# Mutating a minibinder against an RlpA-like protein

The target is an RlpA-like protein double-psi beta-barrel domain-containing protein from Suillineae.

Target sequence: MYSLTTAFITLCAILPTTLATPTQPNGTVTTALERRITYTGEGTWYDNAITAGACGYQDSTSEATVAISTSLYGSGGYCDRYIQVTNTNTGQSATGLTRDECPFCDTYDLDMSPGLFEQLGTLSDGEIPISWQFI

Starting binder sequence: NYEKFYNKYGNSAKVKADREMRELGIDPDTPEAEKLAEKLFEALAKDPNAKYVEVDGKRFPISDKVREAYLRAYRLLEKQ

Structure prediction before any mutation:
Amino acid sequence: MYSLTTAFITLCAILPTTLATPTQPNGTVTTALERRITYTGEGTWYDNAITAGACGYQDSTSEATVAISTSLYGSGGYCDRYIQVTNTNTGQSATGLTRDECPFCDTYDLDMSPGLFEQLGTLSDGEIPISWQFI
Amino acid sequence: NYEKFYNKYGNSAKVKADREMRELGIDPDTPEAEKLAEKLFEALAKDPNAKYVEVDGKRFPISDKVREAYLRAYRLLEKQ
């Protein structure tokens, strides 16, 4: 059985976002329907500063950035998107910015900069259960 | 390059490797499992089409999922 929420996201992804008036940075727009979807997965961390990310930025480890799965990354359509990430064990939340592709992530897993991960747990945790949404 | 891969993805790749080991019935919290994970990275760096990795005379299969993920990671690193 597939989720009606998943079907709605697919249909809305086809529709233009020109009528949205969000407070998001110039060049990116999160629709009201995208904000209603909560994804779940596993969050890990990596050293994002070793190389420039797939989105083309050289971010530092202290910046709250995230790598998303290859399947979501696609050709870069999800670069420069803000997400709210929650550690579902503790309820701690933080805001991250999508800046990279994670080649070994399952679809809704996140690979976080240390700066983002440390807002949600301790680096020695290695992996935390997460939920997240575009904002 | 194996060293750049390890430096960048060492934590997150280890987490995924541990999951793969559990699916194969291998306890990832042992020194033997750490050796397997290291050899897996090394084997795929040398031969992206590797079907198995050899550790201490034993052969362990490499799933298509794991191989494809590591190939994507290496291609991304080459673009840098």

All structures and binding outcomes here are computed predictions, not measurements.

## Helices 1 and 3 at the target surface

The first variant carries Val15Leu in binder helix 1, where valine rests against target Thr44 and Glu127. The predicted affinity conferred by Val15Leu roughly equals that of the starting design, which remains the incumbent. Leucine meets target Gly126 instead and the binder shifts, apparently exchanging one packing arrangement for a comparable one.

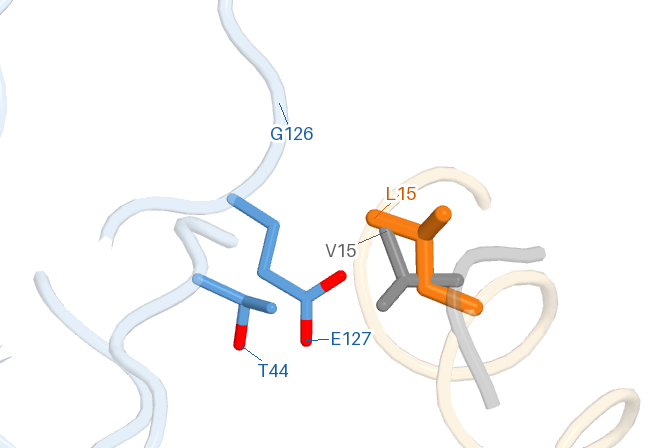
Val15Leu is shown with the old side chain gray, the new one orange, and target Thr44, Gly126 and Glu127 blue. Only one of the repeated predictions is pictured each time, with dashes for its possible hydrogen bonds; only those that persist from model to model count as bonds in the text.

Ala73Gln lengthens a helix 3 side chain that touches target Pro103. Introduced into this binder, it is a predicted setback for binding. The binder moves, and glutamine contacts target Ile14 rather than Pro103, while binder Arg19 loses its salt bridge to target Asp106. The space beside the proline probably suits a small residue.

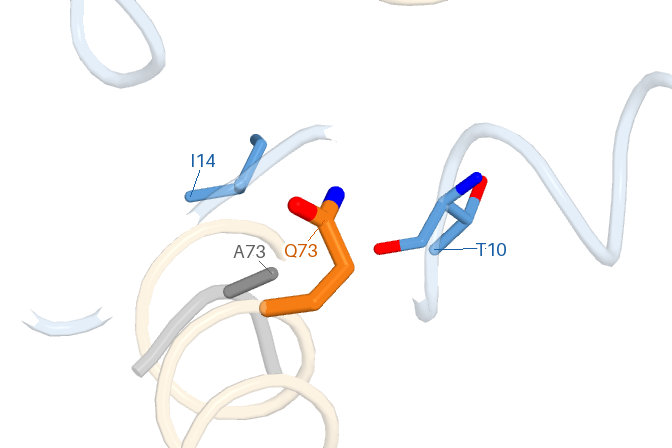
Ala73Gln appears with target Thr10 and Ile14, the old binder overlaid on the new pose.

Tyr9Asn replaces a helix 1 ring that lies against target Tyr46, Pro103 and Phe104. Following this mutation, the binder is predicted to bind far more weakly. Asparagine keeps only the Phe104 contact, and the pose shifts. A short amide likely cannot supply the broad surface that tyrosine offers these target rings.

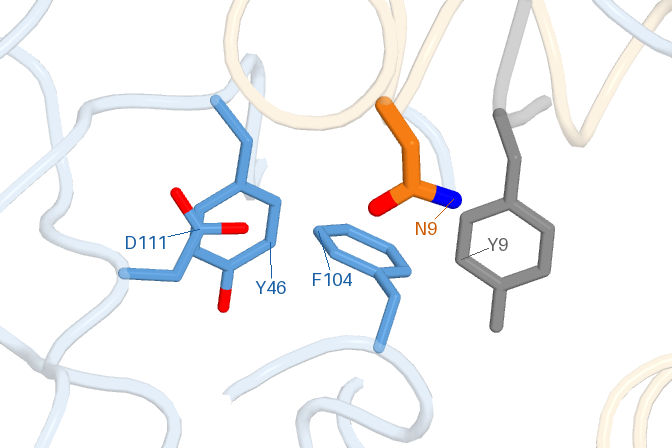
Tyr9Asn appears with target Tyr46, Phe104 and Asp111, the old binder overlaid on the new pose.

Ala73Tyr puts an aromatic side chain where a methyl group meets target Pro103. The computed affinity trails that of the incumbent. Tyrosine finds no lasting target contact, and binder Leu76 parts from target Glu101. Glutamine and tyrosine differ in chemistry but both exceed alanine in size, which suggests that bulk is the problem.

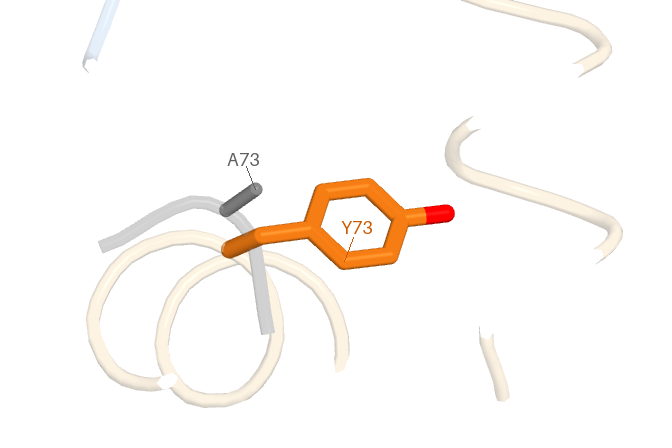
Ala73Tyr is shown with the old binder overlaid on the new pose and no target residue near enough to draw.

Lys16Tyr changes a helix 1 lysine that leans on target Phe104 and forms a salt bridge with target Asp109. In the model, this is a setback for binding. Tyrosine contacts target Pro103 and Phe104, but the binder sits in a different pose, perhaps because the original arrangement cannot accommodate a rigid ring here.

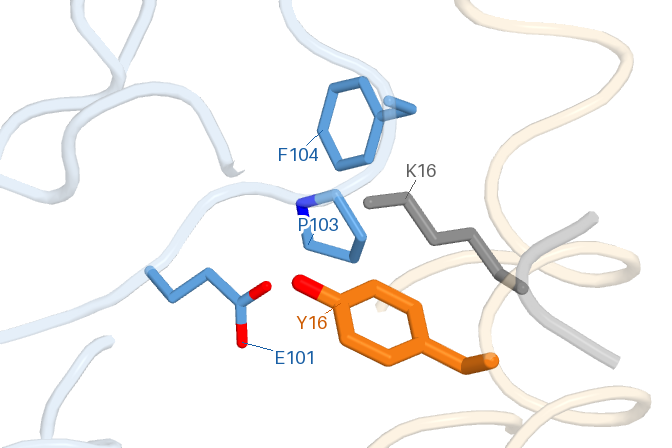
Lys16Tyr appears with target Glu101, Pro103 and Phe104, the old binder overlaid on the new pose.

## Helix 2 and the contacts around target Pro103

Glu42Leu alters binder helix 2 at a position with no stable target contact. Following this mutation, the binder is expected to bind more strongly, and the variant becomes the incumbent. Leucine also stays off the target. Elsewhere, binder Tyr70 reaches target Phe104, and binder Arg72 trades hydrogen bonds to target Thr70 and the Pro103 backbone for a salt bridge with target Glu101. The benefit is presumably indirect, since the same new contacts accompany Val15Leu without a gain.

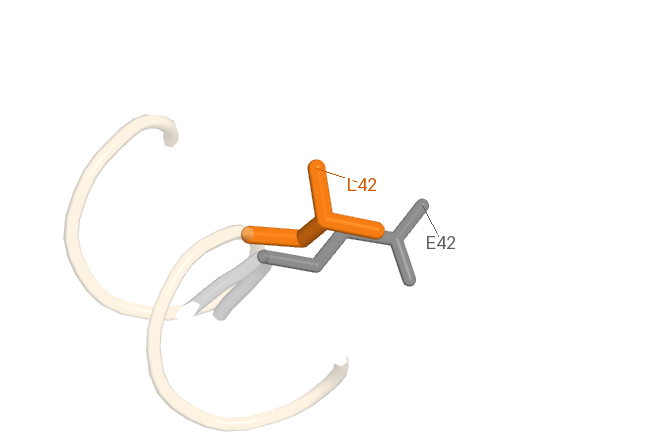
Binder Glu42Leu is shown with no target residue near enough to draw.

Arg72Lys alters the helix 3 residue that now lies along target Glu101 and Pro103 and pairs with the glutamate. The modelled affinity conferred by Arg72Lys trails that of the incumbent. Lysine touches target Thr70 and Pro103 but makes no salt bridge. Positive charge alone seems insufficient, and the reach of arginine's broad guanidinium group may matter.

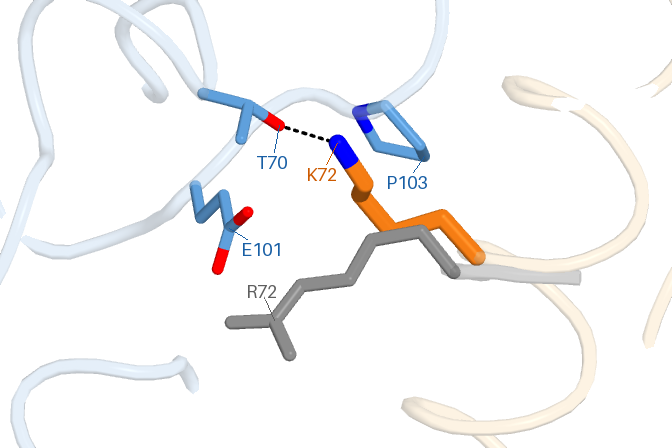
Arg72Lys appears with target Thr70, Glu101 and Pro103.

Tyr9Lys substitutes a flexible, charged chain for the ring that contacts target Tyr46, Pro103 and Phe104. Introduced into this binder, it is a large predicted setback for binding. The variant cannot be placed reliably on the target, so its contacts are unknown. Together with Tyr9Asn, it suggests that this patch needs the ring's packing surface.

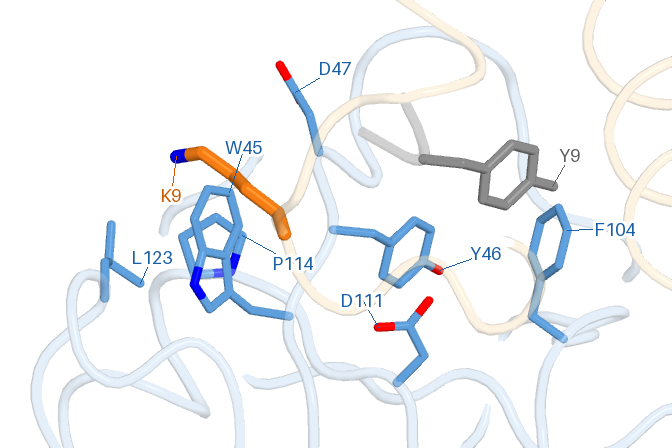
Tyr9Lys is overlaid on the earlier design's pose, with target Trp45, Tyr46, Phe104 and Asp111 among the residues drawn.

Ala37Val enlarges another helix 2 residue that has no consistent target contact. Following this mutation, the binder is predicted to bind more strongly, and Val37 joins Leu42 in the incumbent. Valine does not engage the target either. Binder Phe41 takes over from binder Tyr70 against target Phe104, and binder Arg72 returns from target Glu101 to target Thr70. Altered packing within the binder is a possible cause, but the contacts do not settle it.

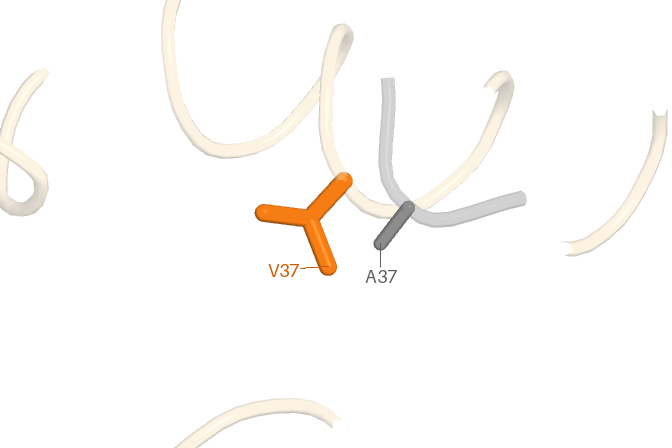
Ala37Val is shown with no target residue near enough to draw.

## From target Trp45 and Ile50 across to Phe104

The next variant combines Lys4Glu and Asn11His in helix 1. Lys4 touches target Ile50, while Asn11 rests on target Trp45 and hydrogen bonds to the target backbone at Trp45 and Gly126. The predicted affinity conferred by the pair falls far below the incumbent's. In a shifted pose, glutamate only grazes target Ile50 and Thr51, and histidine keeps the bond to Trp45 but not to Gly126. Binder Arg19 also loses its salt bridges to target Asp106 and Asp109. Either mutation, or both, could be responsible.

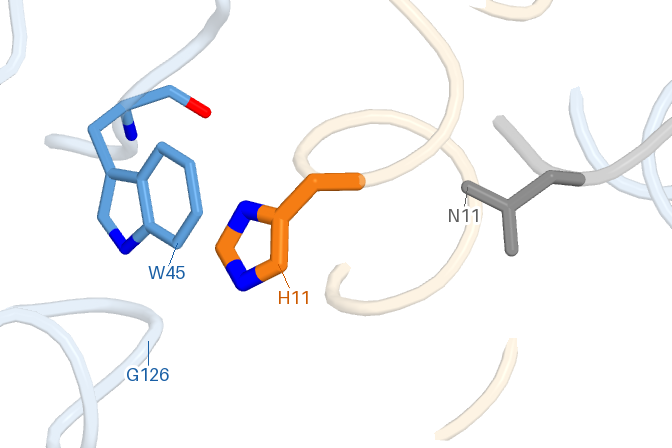
Asn11His appears with target Trp45 and Gly126, the old binder overlaid on the new pose.

Ser12Tyr replaces a small helix 1 residue that hydrogen bonds to target Asp111. In the model, this is a large setback for binding. Tyrosine spreads over target Thr44, Phe104, Cys105 and Asp111 and bonds to the Phe104 backbone. However, the Asp111 hydrogen bond disappears, and binder Ala13 and Lys16 lose touch with target Phe104. The ring probably gains its contacts by crowding out its neighbours.

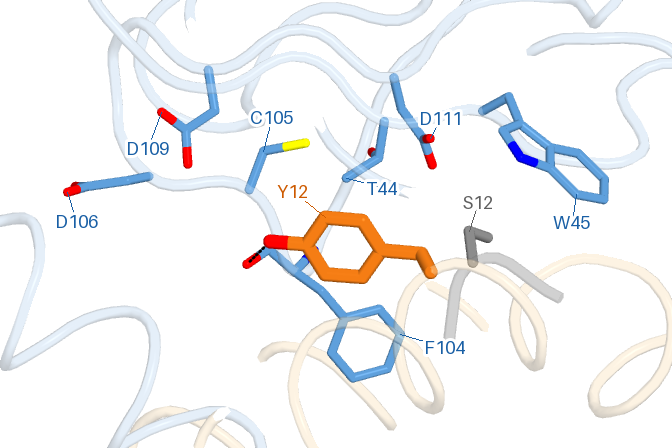
Ser12Tyr appears with target residues including Thr44, Phe104, Cys105 and Asp111, the old binder overlaid on the new pose.

Ala69Ile adds a branched side chain where helix 3 meets target Phe104. Following this mutation, the binder is expected to bind much more weakly. Isoleucine still touches that ring, but binder Phe41 no longer does, and binder Arg19 loses its pairing with target Asp109. Alanine likely permits a close approach that isoleucine obstructs.

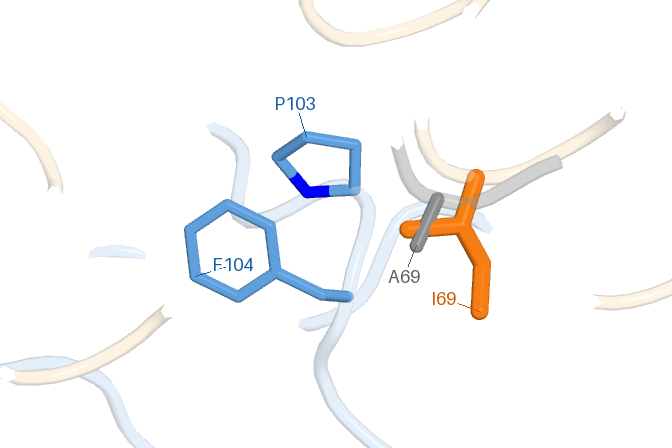
Ala69Ile appears with target Pro103 and Phe104.

Asn7Leu makes a helix 1 residue that touches target Ile50 nonpolar. The computed affinity about equals that of the incumbent, which keeps Asn7. Leucine makes the same contact and no others change, suggesting that extra hydrophobicity counts for little here.

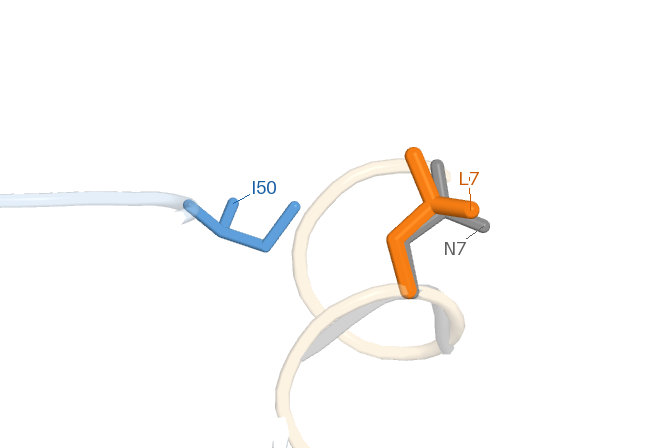
Asn7Leu appears beside target Ile50.

Asn11Asp puts a carboxylate in place of the amide that bonds to the target backbone at Trp45 and Gly126. Introduced into this binder, it is a major predicted setback for binding. Aspartate holds no steady target contact, and the binder shifts. Although similar to asparagine in shape, its charged side chain cannot donate hydrogen bonds, which probably makes it a poor partner for backbone carbonyls.

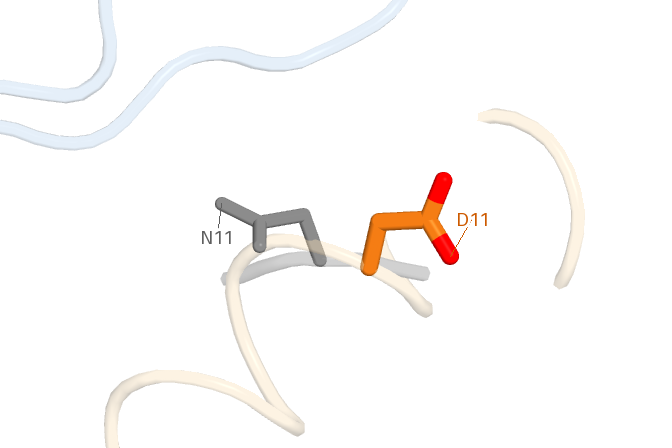
Asn11Asp is shown with the old binder overlaid on the new pose and no target residue near enough to draw.

Lys8Asn shortens a helix 1 residue that lies against target Tyr46 and Ile50, hydrogen bonds to target Thr51, and shares a backbone hydrogen bond with target Asp47. Following this mutation, the binder is predicted to bind far more weakly. No dependable pose emerges. Asparagine plausibly lacks the length to pack along this loop while reaching a polar partner.

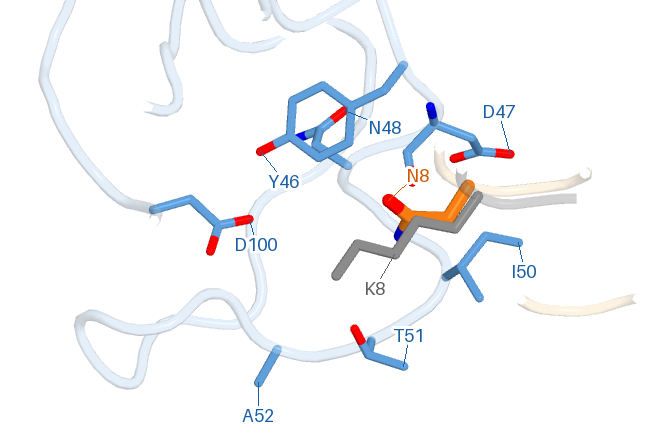
Lys8Asn is overlaid on the earlier design's pose, with target Tyr46, Asp47, Ile50 and Thr51 among the residues drawn.

Lys16Ser shortens the residue that contacts target Phe104 and pairs with target Asp109. The modelled affinity conferred by Lys16Ser exceeds that of the incumbent, and the mutation is carried forward. Serine keeps the Phe104 contact without the salt bridge. Binder Tyr70 replaces binder Phe41 against that ring, binder Asn11 gains packing against target Gly126, and binder Tyr9 leaves target Tyr46. Since tyrosine and serine at position 16 both forfeit the salt bridge, size is the likelier explanation for their opposite outcomes.

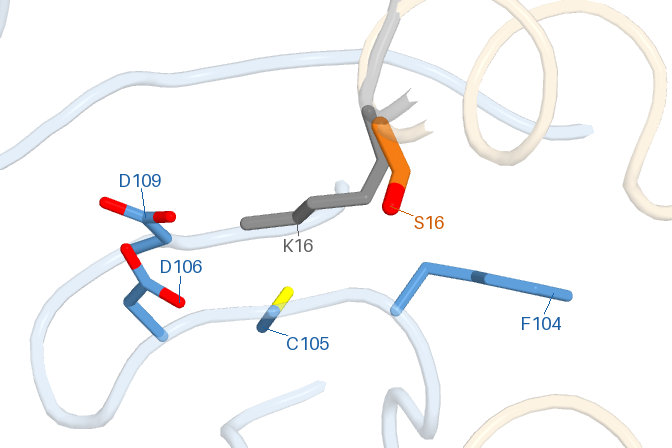
Lys16Ser appears with target Phe104, Cys105, Asp106 and Asp109.

Asn11Tyr replaces the asparagine that now both packs against target Trp45 and Gly126 and bonds to their backbone. In this binder, it is a predicted setback for binding. Tyrosine retains the packing but not the bonds, and in the shifted pose binder Lys8 loses target Asp47 and Ile50. Every replacement tried at position 11 gives up hydrogen bonding to the target backbone, pointing to a specific role for the amide.

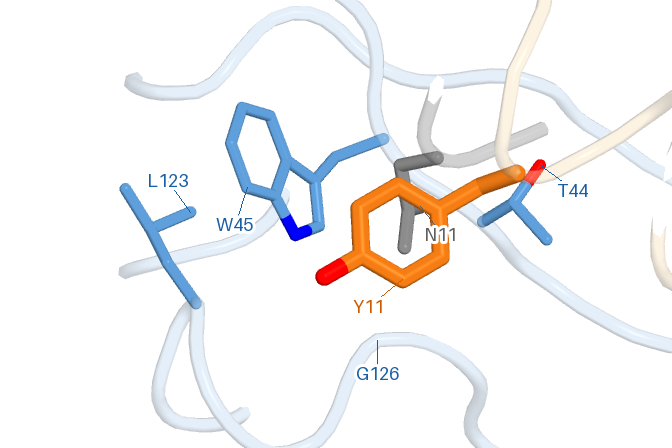
Asn11Tyr appears with target Thr44, Trp45, Leu123 and Gly126.

## Positions beside the contact face

Ala17Asp in helix 1 and Tyr74Phe in helix 3 together change residues with no persistent target contact. Following these mutations, the binder is expected to bind more strongly, and both enter the incumbent. Neither new residue engages the target, and binder Arg72 merely loses its packing against target Glu101. The contacts do not explain the gain, and neither mutation can be credited alone.

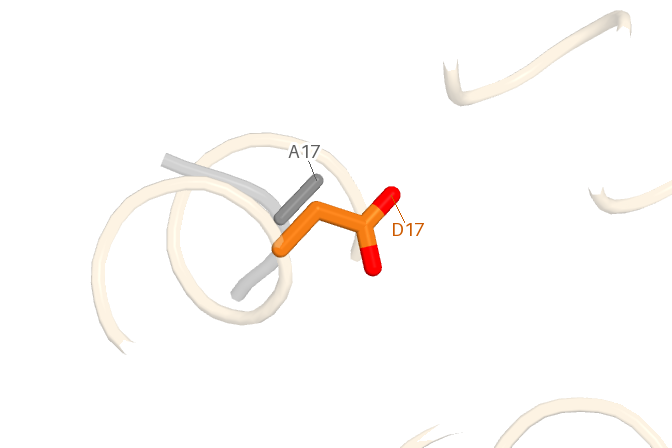
Ala17Asp is shown with no target residue near enough to draw.

## The interface as a whole

The best design carries Lys16Ser, Ala17Asp, Ala37Val, Glu42Leu and Tyr74Phe. It is predicted to bind far better than the starting design, and its interface is modelled with confidence.

Final binder sequence: NYEKFYNKYGNSAKVSDDREMRELGIDPDTPEAEKLVEKLFLALAKDPNAKYVEVDGKRFPISDKVREAYLRAFRLLEKQ

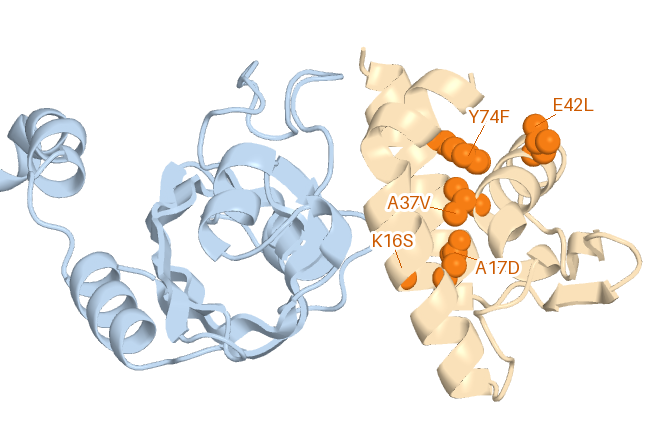
The final complex shows the target in pale blue and the binder in pale orange, with side chains that differ from the start as orange spheres.

The predictions favor a binder whose helices 1 and 3 fit closely around target Pro103 and Phe104. Binder Tyr9 supplies a broad aromatic surface, supported by Phe5, Tyr70 and Leu76. Small residues complete the fit: alanine at binder positions 69 and 73, serine at 16, and serine at 12, where it hydrogen bonds to target Asp111.

Around this centre, the models favor specific polar side chains. Binder position 8 calls for a long lysine along the target loop from Tyr46 to Thr51, position 11 for asparagine against the backbone of target Trp45 and Gly126, and position 72 for arginine near target Glu101. Binder Arg19 and Lys65 complement target Asp106, though neither is tested by mutation. Binder positions 7 and 15 tolerate leucine without benefit.

The predictions argue against adding bulk at binder positions 12, 16, 69 and 73, removing the ring at 9, shortening the lysine at 8, or replacing the amide at 11. Apart from Lys16Ser, the favored mutations lie off the contact surface, including larger nonpolar character at positions 37 and 42 in helix 2, and leave the residues that carry the interface in place.